# A nanobody against the helical surface of a YlbF family regulator

The target was a YlbF family regulator from Tissierellia, or possibly one domain of it.

Target sequence: MNIYNSILTFSNDFKNCDEVKEFKKLKKKIDENPENKKIIDDFHKKLYDYQIAKQNGEDVAEKEKQLNELNSILMSNSEISEFMAAEVRISTIMNDIVKMLEETIAE

Starting nanobody: QLQLVESGGGLVQAGGSMRLSCAASGSTIDYASGWHRQAPGKQRELVAAIAPVVTVYDDSVKGRFTISRDNTKNTVYLQMNSLKVEDTAVYYCARQLLPGDYRDYWGQGTQVTVSS

Predicted structure:
């Protein structure tokens, strides 16, 4: 199976790219700061709860309001914002990979 | 189901400006939204992304392009100024609803053509 050797090569290259290195560095800083970690975890939980409520057809106006209020807290903290920027760069790479593979299969 | 529809593309002269819109329906939460582009014969590349506390731009568009969002219209914009021929591409919007979920929702794309 040639594909598994290619997957291992890619995984090693991905581990060594600047985006992953920066993400790991910033994640370590977040993990060492309980206050900021709690803020990020709370935002993630509220976003998850919003998606479940919306999928279930519930009224989500209060959840949307809470998410918007958290935005100002997130925006005021550079350690959080740098970490979130690194998350976005990782997400972009992952999404590009998924999109490219989907297009290859559909050809 | 979340659906994204791009609009605002077309033909523009070099040095000109254009604004792209990405209207979303089916969800109002937006962890991260972005614009990507793909020129003929090139790989798709990130142009700009916006998240709750951060914007990210490709170096080639910094100072010329601005990403923004209007939550009341559930729409993300890309304002493109000082356009160059090399900005010619199909522009796609994408939205990520959850951190760590790498299956973005994508629009179908809008053509931007910059003529000299």
């Amino acid at each position: 199976m040639n594909i598994y050797n290619s997957i291992l090569t890619f995984s090693n290259d991905f581990k060594n790219c600047d985006e992953v290195k920066e993400f790991k560095k910033l994640k370590k800083k977040i993990d060492e700061n309980p206050e900021n970690k709690k803020i990020i975890d709370d935002f993630h939980k509220k976003l998850y709860d919003y998606q479940i409520a919306k999928q279930n057809g519930e009224d989500v106006a209060e959840k949307e309001k809470q998410l918007n209020e958290l935005n100002s807290i997130l925006m005021s903290n550079s350690e959080i914002s740098e970490f979130m920027a690194a998350e976005v760069r990782i997400s972009t790479i992952m999404n590009d990979i998924v999109k490219m593979l989907e297009e290859t299969i559909a050809e | 189901q979340l659906q994204l529809v791009e609009s605002g593309g077309g033909l523009v002269q070099a040095g000109g400006s254009m604004r792209l819109s990405c209207a979303a329906s089916g969800s109002t939460i937006d962890y991260a939204s972005g614009w990507h582009r793909q020129a003929p014969g090139k790989q798709r590349e990130l142009v700009a992304a916006i998240a709750p506390v951060v914007t990210v731009y490709d170096d080639s568009v910094k100072g010329r392009f601005t990403i923004s969002r209007d939550n009341t219209k559930n729409t993300v914009y890309l304002q493109m100024n000082s356009l160059k021929v090399e900005d010619t591409a199909v522009y796609y919007c994408a939205r990520q609803l959850l951190p760590g979920d790498y299956r973005d929702y994508w629009g179908q794309g809008t053509q931007v053509t910059v003529s000299s």

Both chains are numbered sequentially, without an antibody numbering scheme. The site lay on target helices between F43 and E103, where nonpolar residues such as L47, M84 and V88 mingled with polar and charged ones. All structures and outcomes here were computed rather than measured, and real binding may differ.

Each variant was compared with the parent, the best design up to that point. The starting nanobody could not be placed reliably on the target, so its contacts were unknown.

## CDR1 and CDR2, with one CDR3 position

The first variant combined Y31L in CDR1 with A51V in CDR2. The prediction was that this pair may render the binder less potent at binding than the parent. Its placement remained uncertain, leaving no contacts to explain the loss.

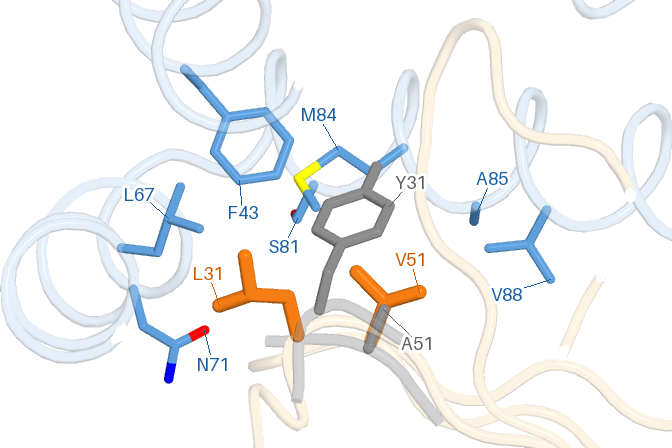
Y31L and A51V, with the old binder laid onto the new pose, old side chains gray, new ones orange, and target residues including F43, M84 and V88 blue. These views use one predicted model apiece and draw its polar contacts as dashes; only those that persist from model to model count as bonds in the text.

Y31L was then tried alone, exchanging an aromatic ring for a branched aliphatic chain. The computed result was a loss of binding. No dependable pose emerged, but leucine was evidently unfavorable even without A51V.

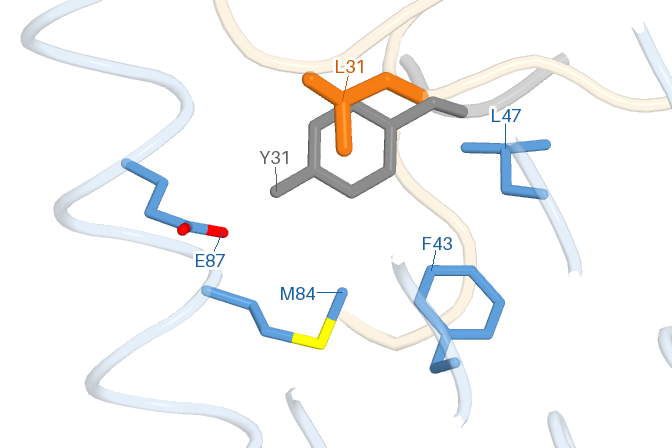
Y31L with target F43, L47, M84 and E87.

V54Y put a large aromatic residue into CDR2. The replacement left predicted affinity about unchanged. The tyrosine lay against target A85 and V88 without apparent benefit, and valine stayed.

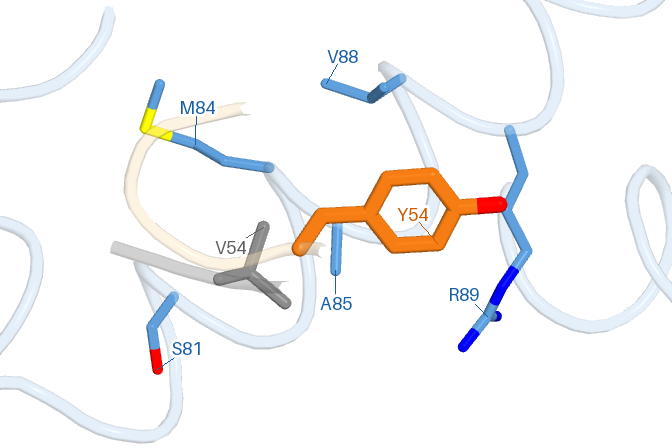
V54Y with target M84, A85 and V88.

Y31Q placed a flexible amide in CDR1. Afterward, the binder was expected to hold the target more loosely than the parent did. The pose was again unresolved, though the losses with both leucine and glutamine suggested that the ring mattered.

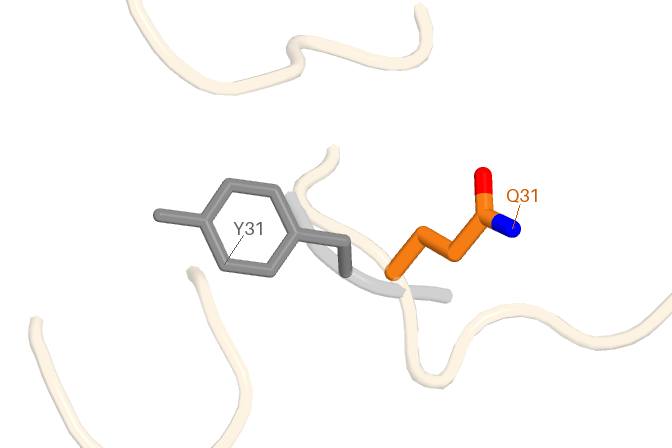
Y31Q, with the old binder laid onto the new pose and no target residue near enough to draw.

Y31F removed the tyrosine hydroxyl, while D104S removed a negative charge from CDR3. Together they rendered the binder far more potent in predicted binding, and this variant became the parent. In a now credible pose, F31 rested against target E87 and V88, and S104 touched and hydrogen-bonded to target N95. Shedding polar groups that are costly to bury may have helped, but neither replacement could be credited alone.

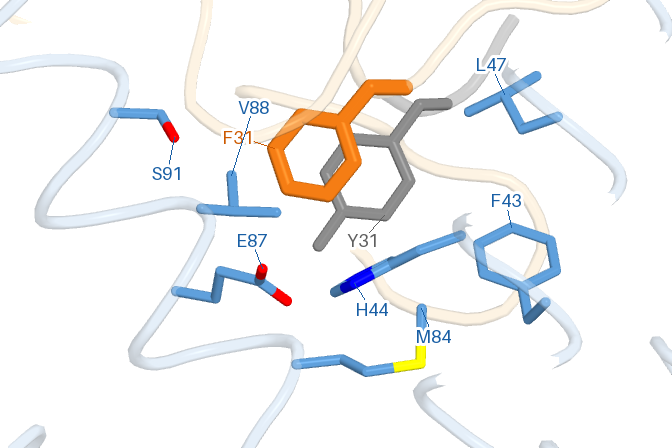
Y31F with target F43, L47, E87 and V88.

A51L enlarged a CDR2 alanine that had only grazed target V88. The modelled result was a large loss of binding. The binder no longer had a reliable placement, perhaps because leucine needed more room than this position offered.

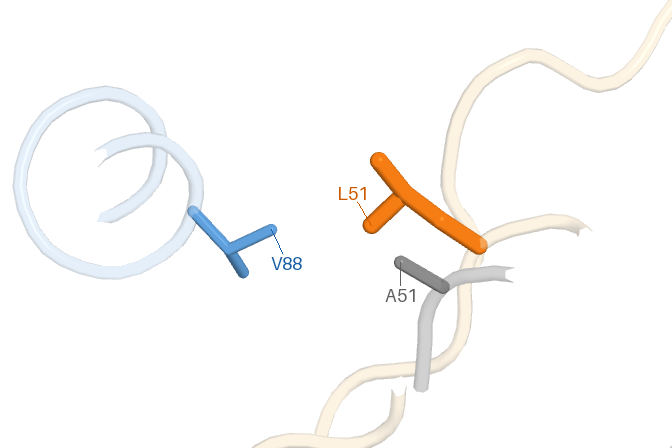
A51L with target V88.

F31R put a positive charge in place of the ring lying against target E87 and V88. It severely compromised predicted affinity. The pose became uncertain, suggesting that the position needed an aromatic surface more than a partner for the glutamate's charge.

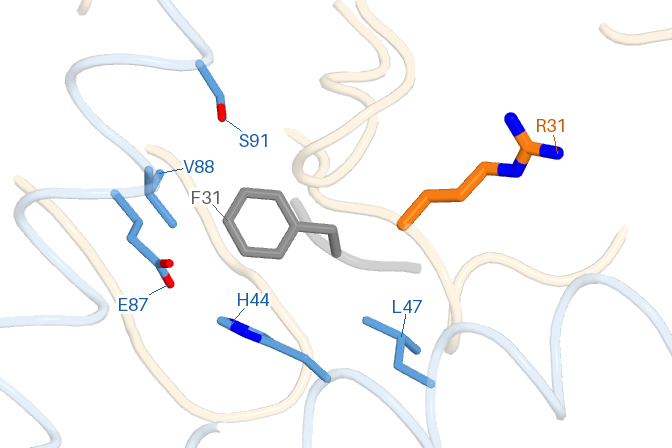
F31R with target E87, V88 and S91.

## The loops facing target Q51 and N95

D30T replaced a CDR1 aspartate that brushed target L47 and Q51. The binder was then predicted to hold on more tightly, and the replacement was carried forward. Threonine touched the same residues just as lightly, and binder Q96 lost its hydrogen bond to target S91. These contacts did not explain the gain, although removing a charge beside a leucine may have helped.

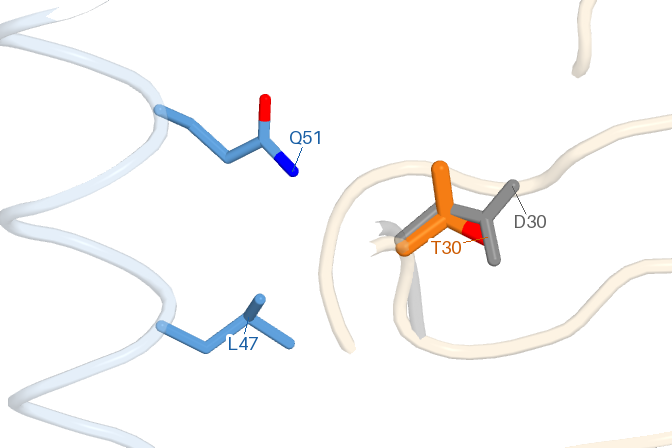
D30T with target L47 and Q51.

L98F altered a CDR3 leucine nestled against target L47, Y48 and Q51. The variant was computed to be less potent at binding than the parent. Phenylalanine kept target Y48 and Q51 but lost L47, which binder F31 now reached. The flat ring probably fitted this surface less well than the branched leucine.

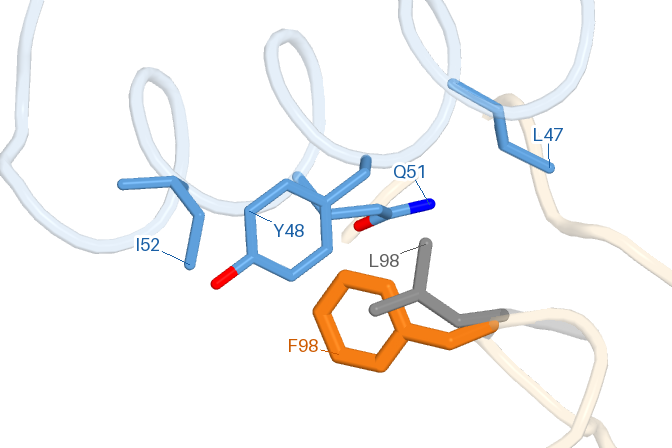
L98F with target L47, Y48 and Q51.

L98M changed the same leucine, together with Y102Q at a CDR3 tyrosine that covered target S91 and M94. The expected result was a large loss of binding. Methionine retained the leucine's partners, whereas glutamine only skimmed target M94 and V98. Binder P99 gained contact with target E87, but binder H36 left target T92 and binder R103 lost its salt bridge to target E102. Loss of the aromatic packing was a plausible cause, though it was not tested alone.

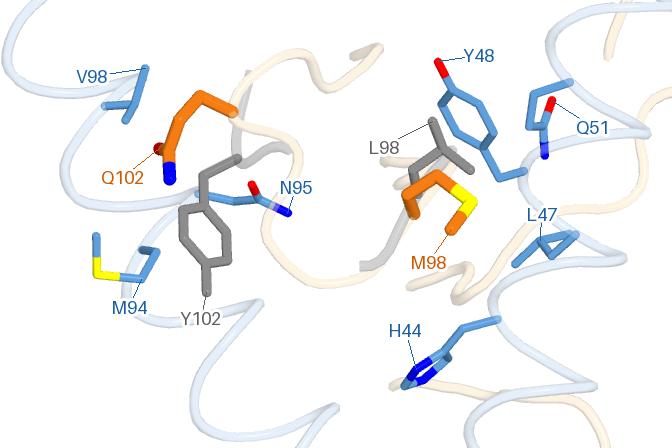
L98M and Y102Q with target L47, Y48, M94 and V98.

S104A removed the hydroxyl from the CDR3 serine that hydrogen-bonded to target N95. It boosted predicted affinity and entered the parent. Alanine simply packed against that asparagine. An interfacial hydrogen bond must repay the cost of stripping water from both partners, and this one may not have done so.

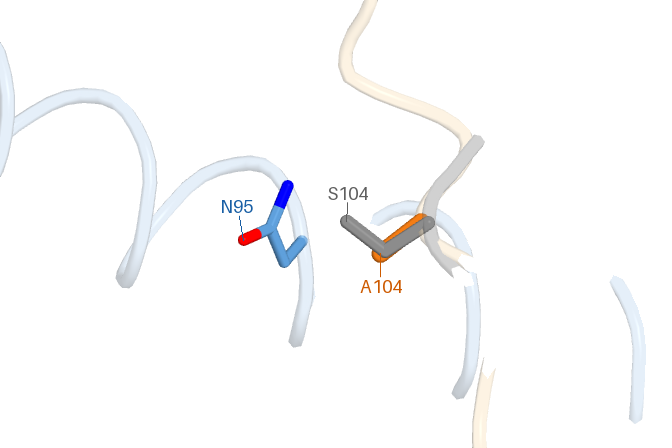
S104A with target N95.

T28D changed a CDR1 threonine that made a backbone hydrogen bond with target Y50. The modelled binder held on about as tightly as the parent, which was retained. Aspartate hydrogen-bonded to target Q51 and lay against K54, while binder S27 traded its bond to target Q51 for a backbone bond with K54. The exchanges appeared to cancel.

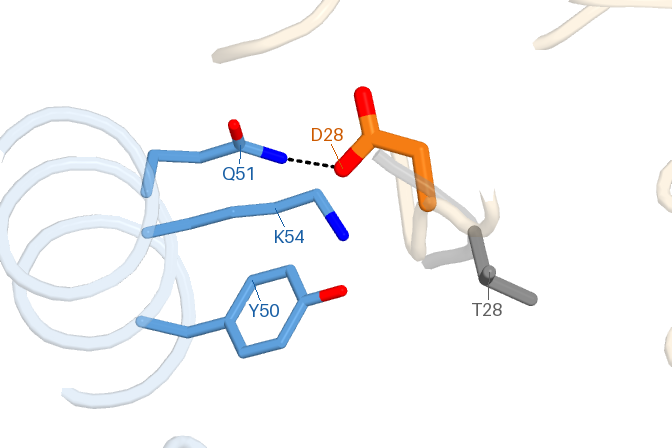
T28D with target Y50, Q51 and K54.

## The CDR2 face and its flanking loops

A49L and V53F enlarged two CDR2 residues. The alanine had lightly touched target V88 and T92, and the valine had sat among target N71, L74, M75 and M84. The pair rendered the binder far less potent in predicted binding. Both new side chains pressed on target V88, and F53 kept only M84 of the valine's partners. Binder P52 shifted from target F43 to N71, and framework H36 and R44 lost their packing on target T92 and D96, respectively. The added bulk may have displaced the binder.

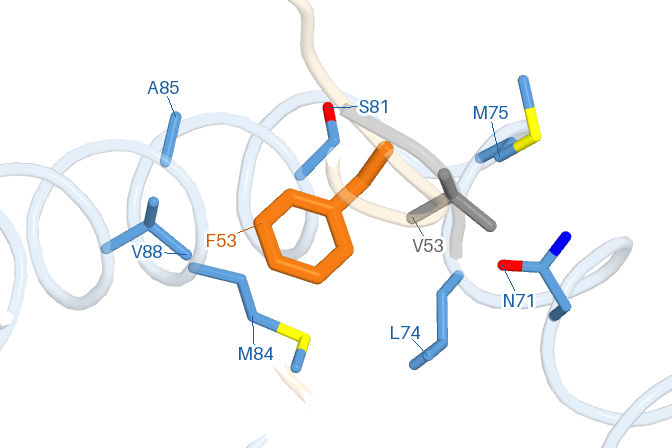
V53F with target N71, L74, M75, M84 and V88.

A51V, at the alanine grazing target V88, was paired with R103L, at the CDR3 arginine salt-bridged to target E102. Were the binder to take on both, a large loss of binding would be expected. Valine packed against target V88, while leucine made only glancing contact with target N95, V98 and E102. Binder Q96 regained its bond to target S91, but the same framework packing vanished, as did the backbone bond between binder Y102 and target N95. Crowding, the missing salt bridge or both could have been responsible.

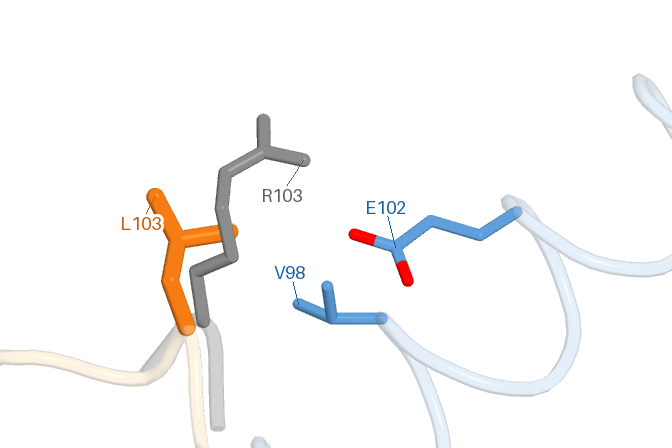
R103L with target V98 and E102.

A49M lengthened the alanine near target V88 and T92, and V56Q replaced a CDR2 valine resting on target A85 and R89. The pair sharply compromised computed affinity. Methionine met target V88, and glutamine kept only R89. The framework packing was lost again, along with that of binder P52 on target F43, and binder R44 approached the like charge of target K99. New contacts from binder Q96 to target S91 and binder R103 to target E102 did not compensate. Crowding was again plausible, though inseparable from the effect of glutamine.

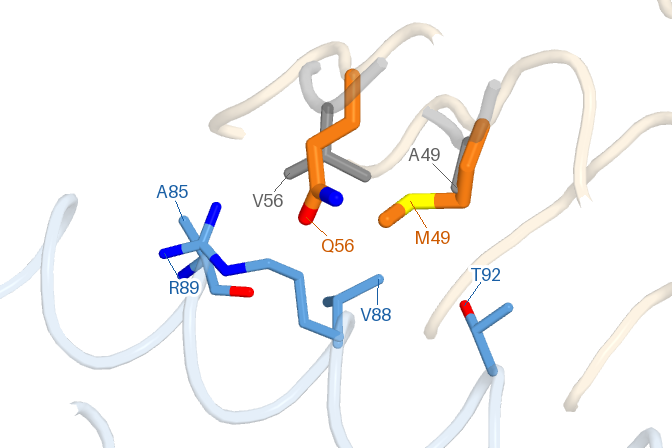
V56Q and A49M with target A85, V88, R89 and T92.

G26L replaced a CDR1 glycine that just reached target K54, and V53I extended the valine among target N71, L74, M75 and M84. Afterward, the binder was predicted to hold on about as tightly as the parent, and neither replacement was kept. Leucine found no lasting partner, while isoleucine preserved the valine's contacts and added target S81. Binder T28 took over hydrogen bonding to target Q51 from binder S27, which formed a backbone bond with target K54. Modest aliphatic growth at position 53 seemed tolerable.

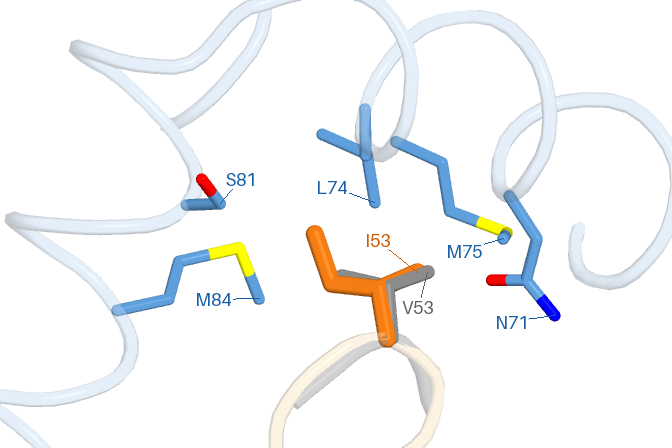
V53I with target N71, L74, M75, S81 and M84.

## The interface as a whole

The best design of the series carried D30T, Y31F and D104A, and was predicted to bind far better than the starting nanobody.

Final sequence: QLQLVESGGGLVQAGGSMRLSCAASGSTITFASGWHRQAPGKQRELVAAIAPVVTVYDDSVKGRFTISRDNTKNTVYLQMNSLKVEDTAVYYCARQLLPGDYRAYWGQGTQVTVSS

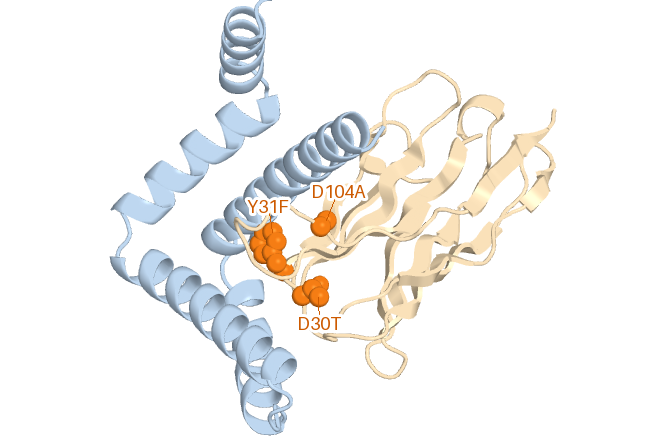
The final complex, with the target pale blue, the binder pale orange and side chains that differ from the start as orange spheres.

The predictions favored a binder with a nonpolar aromatic ring at position 31, against target E87 and V88, and leucine at 98, against target L47, Y48 and Q51. They preferred threonine to aspartate at binder position 30, and alanine to serine at 104, beside target N95. Paired replacements gave less direct support for compact aliphatic residues at binder positions 53 and 56, tyrosine at 102 over target S91 and M94, and arginine at 103 opposite target E102.

The main thing to avoid was bulk at binder positions 49 and 51, facing target V88. Every variant that enlarged either alanine was predicted to bind worse, and those with a defined pose lost framework packing on target T92 and D96. Extra contacts alone did not guarantee a gain. The predictions favored side chains sized to let the loops and the framework meet the helices together.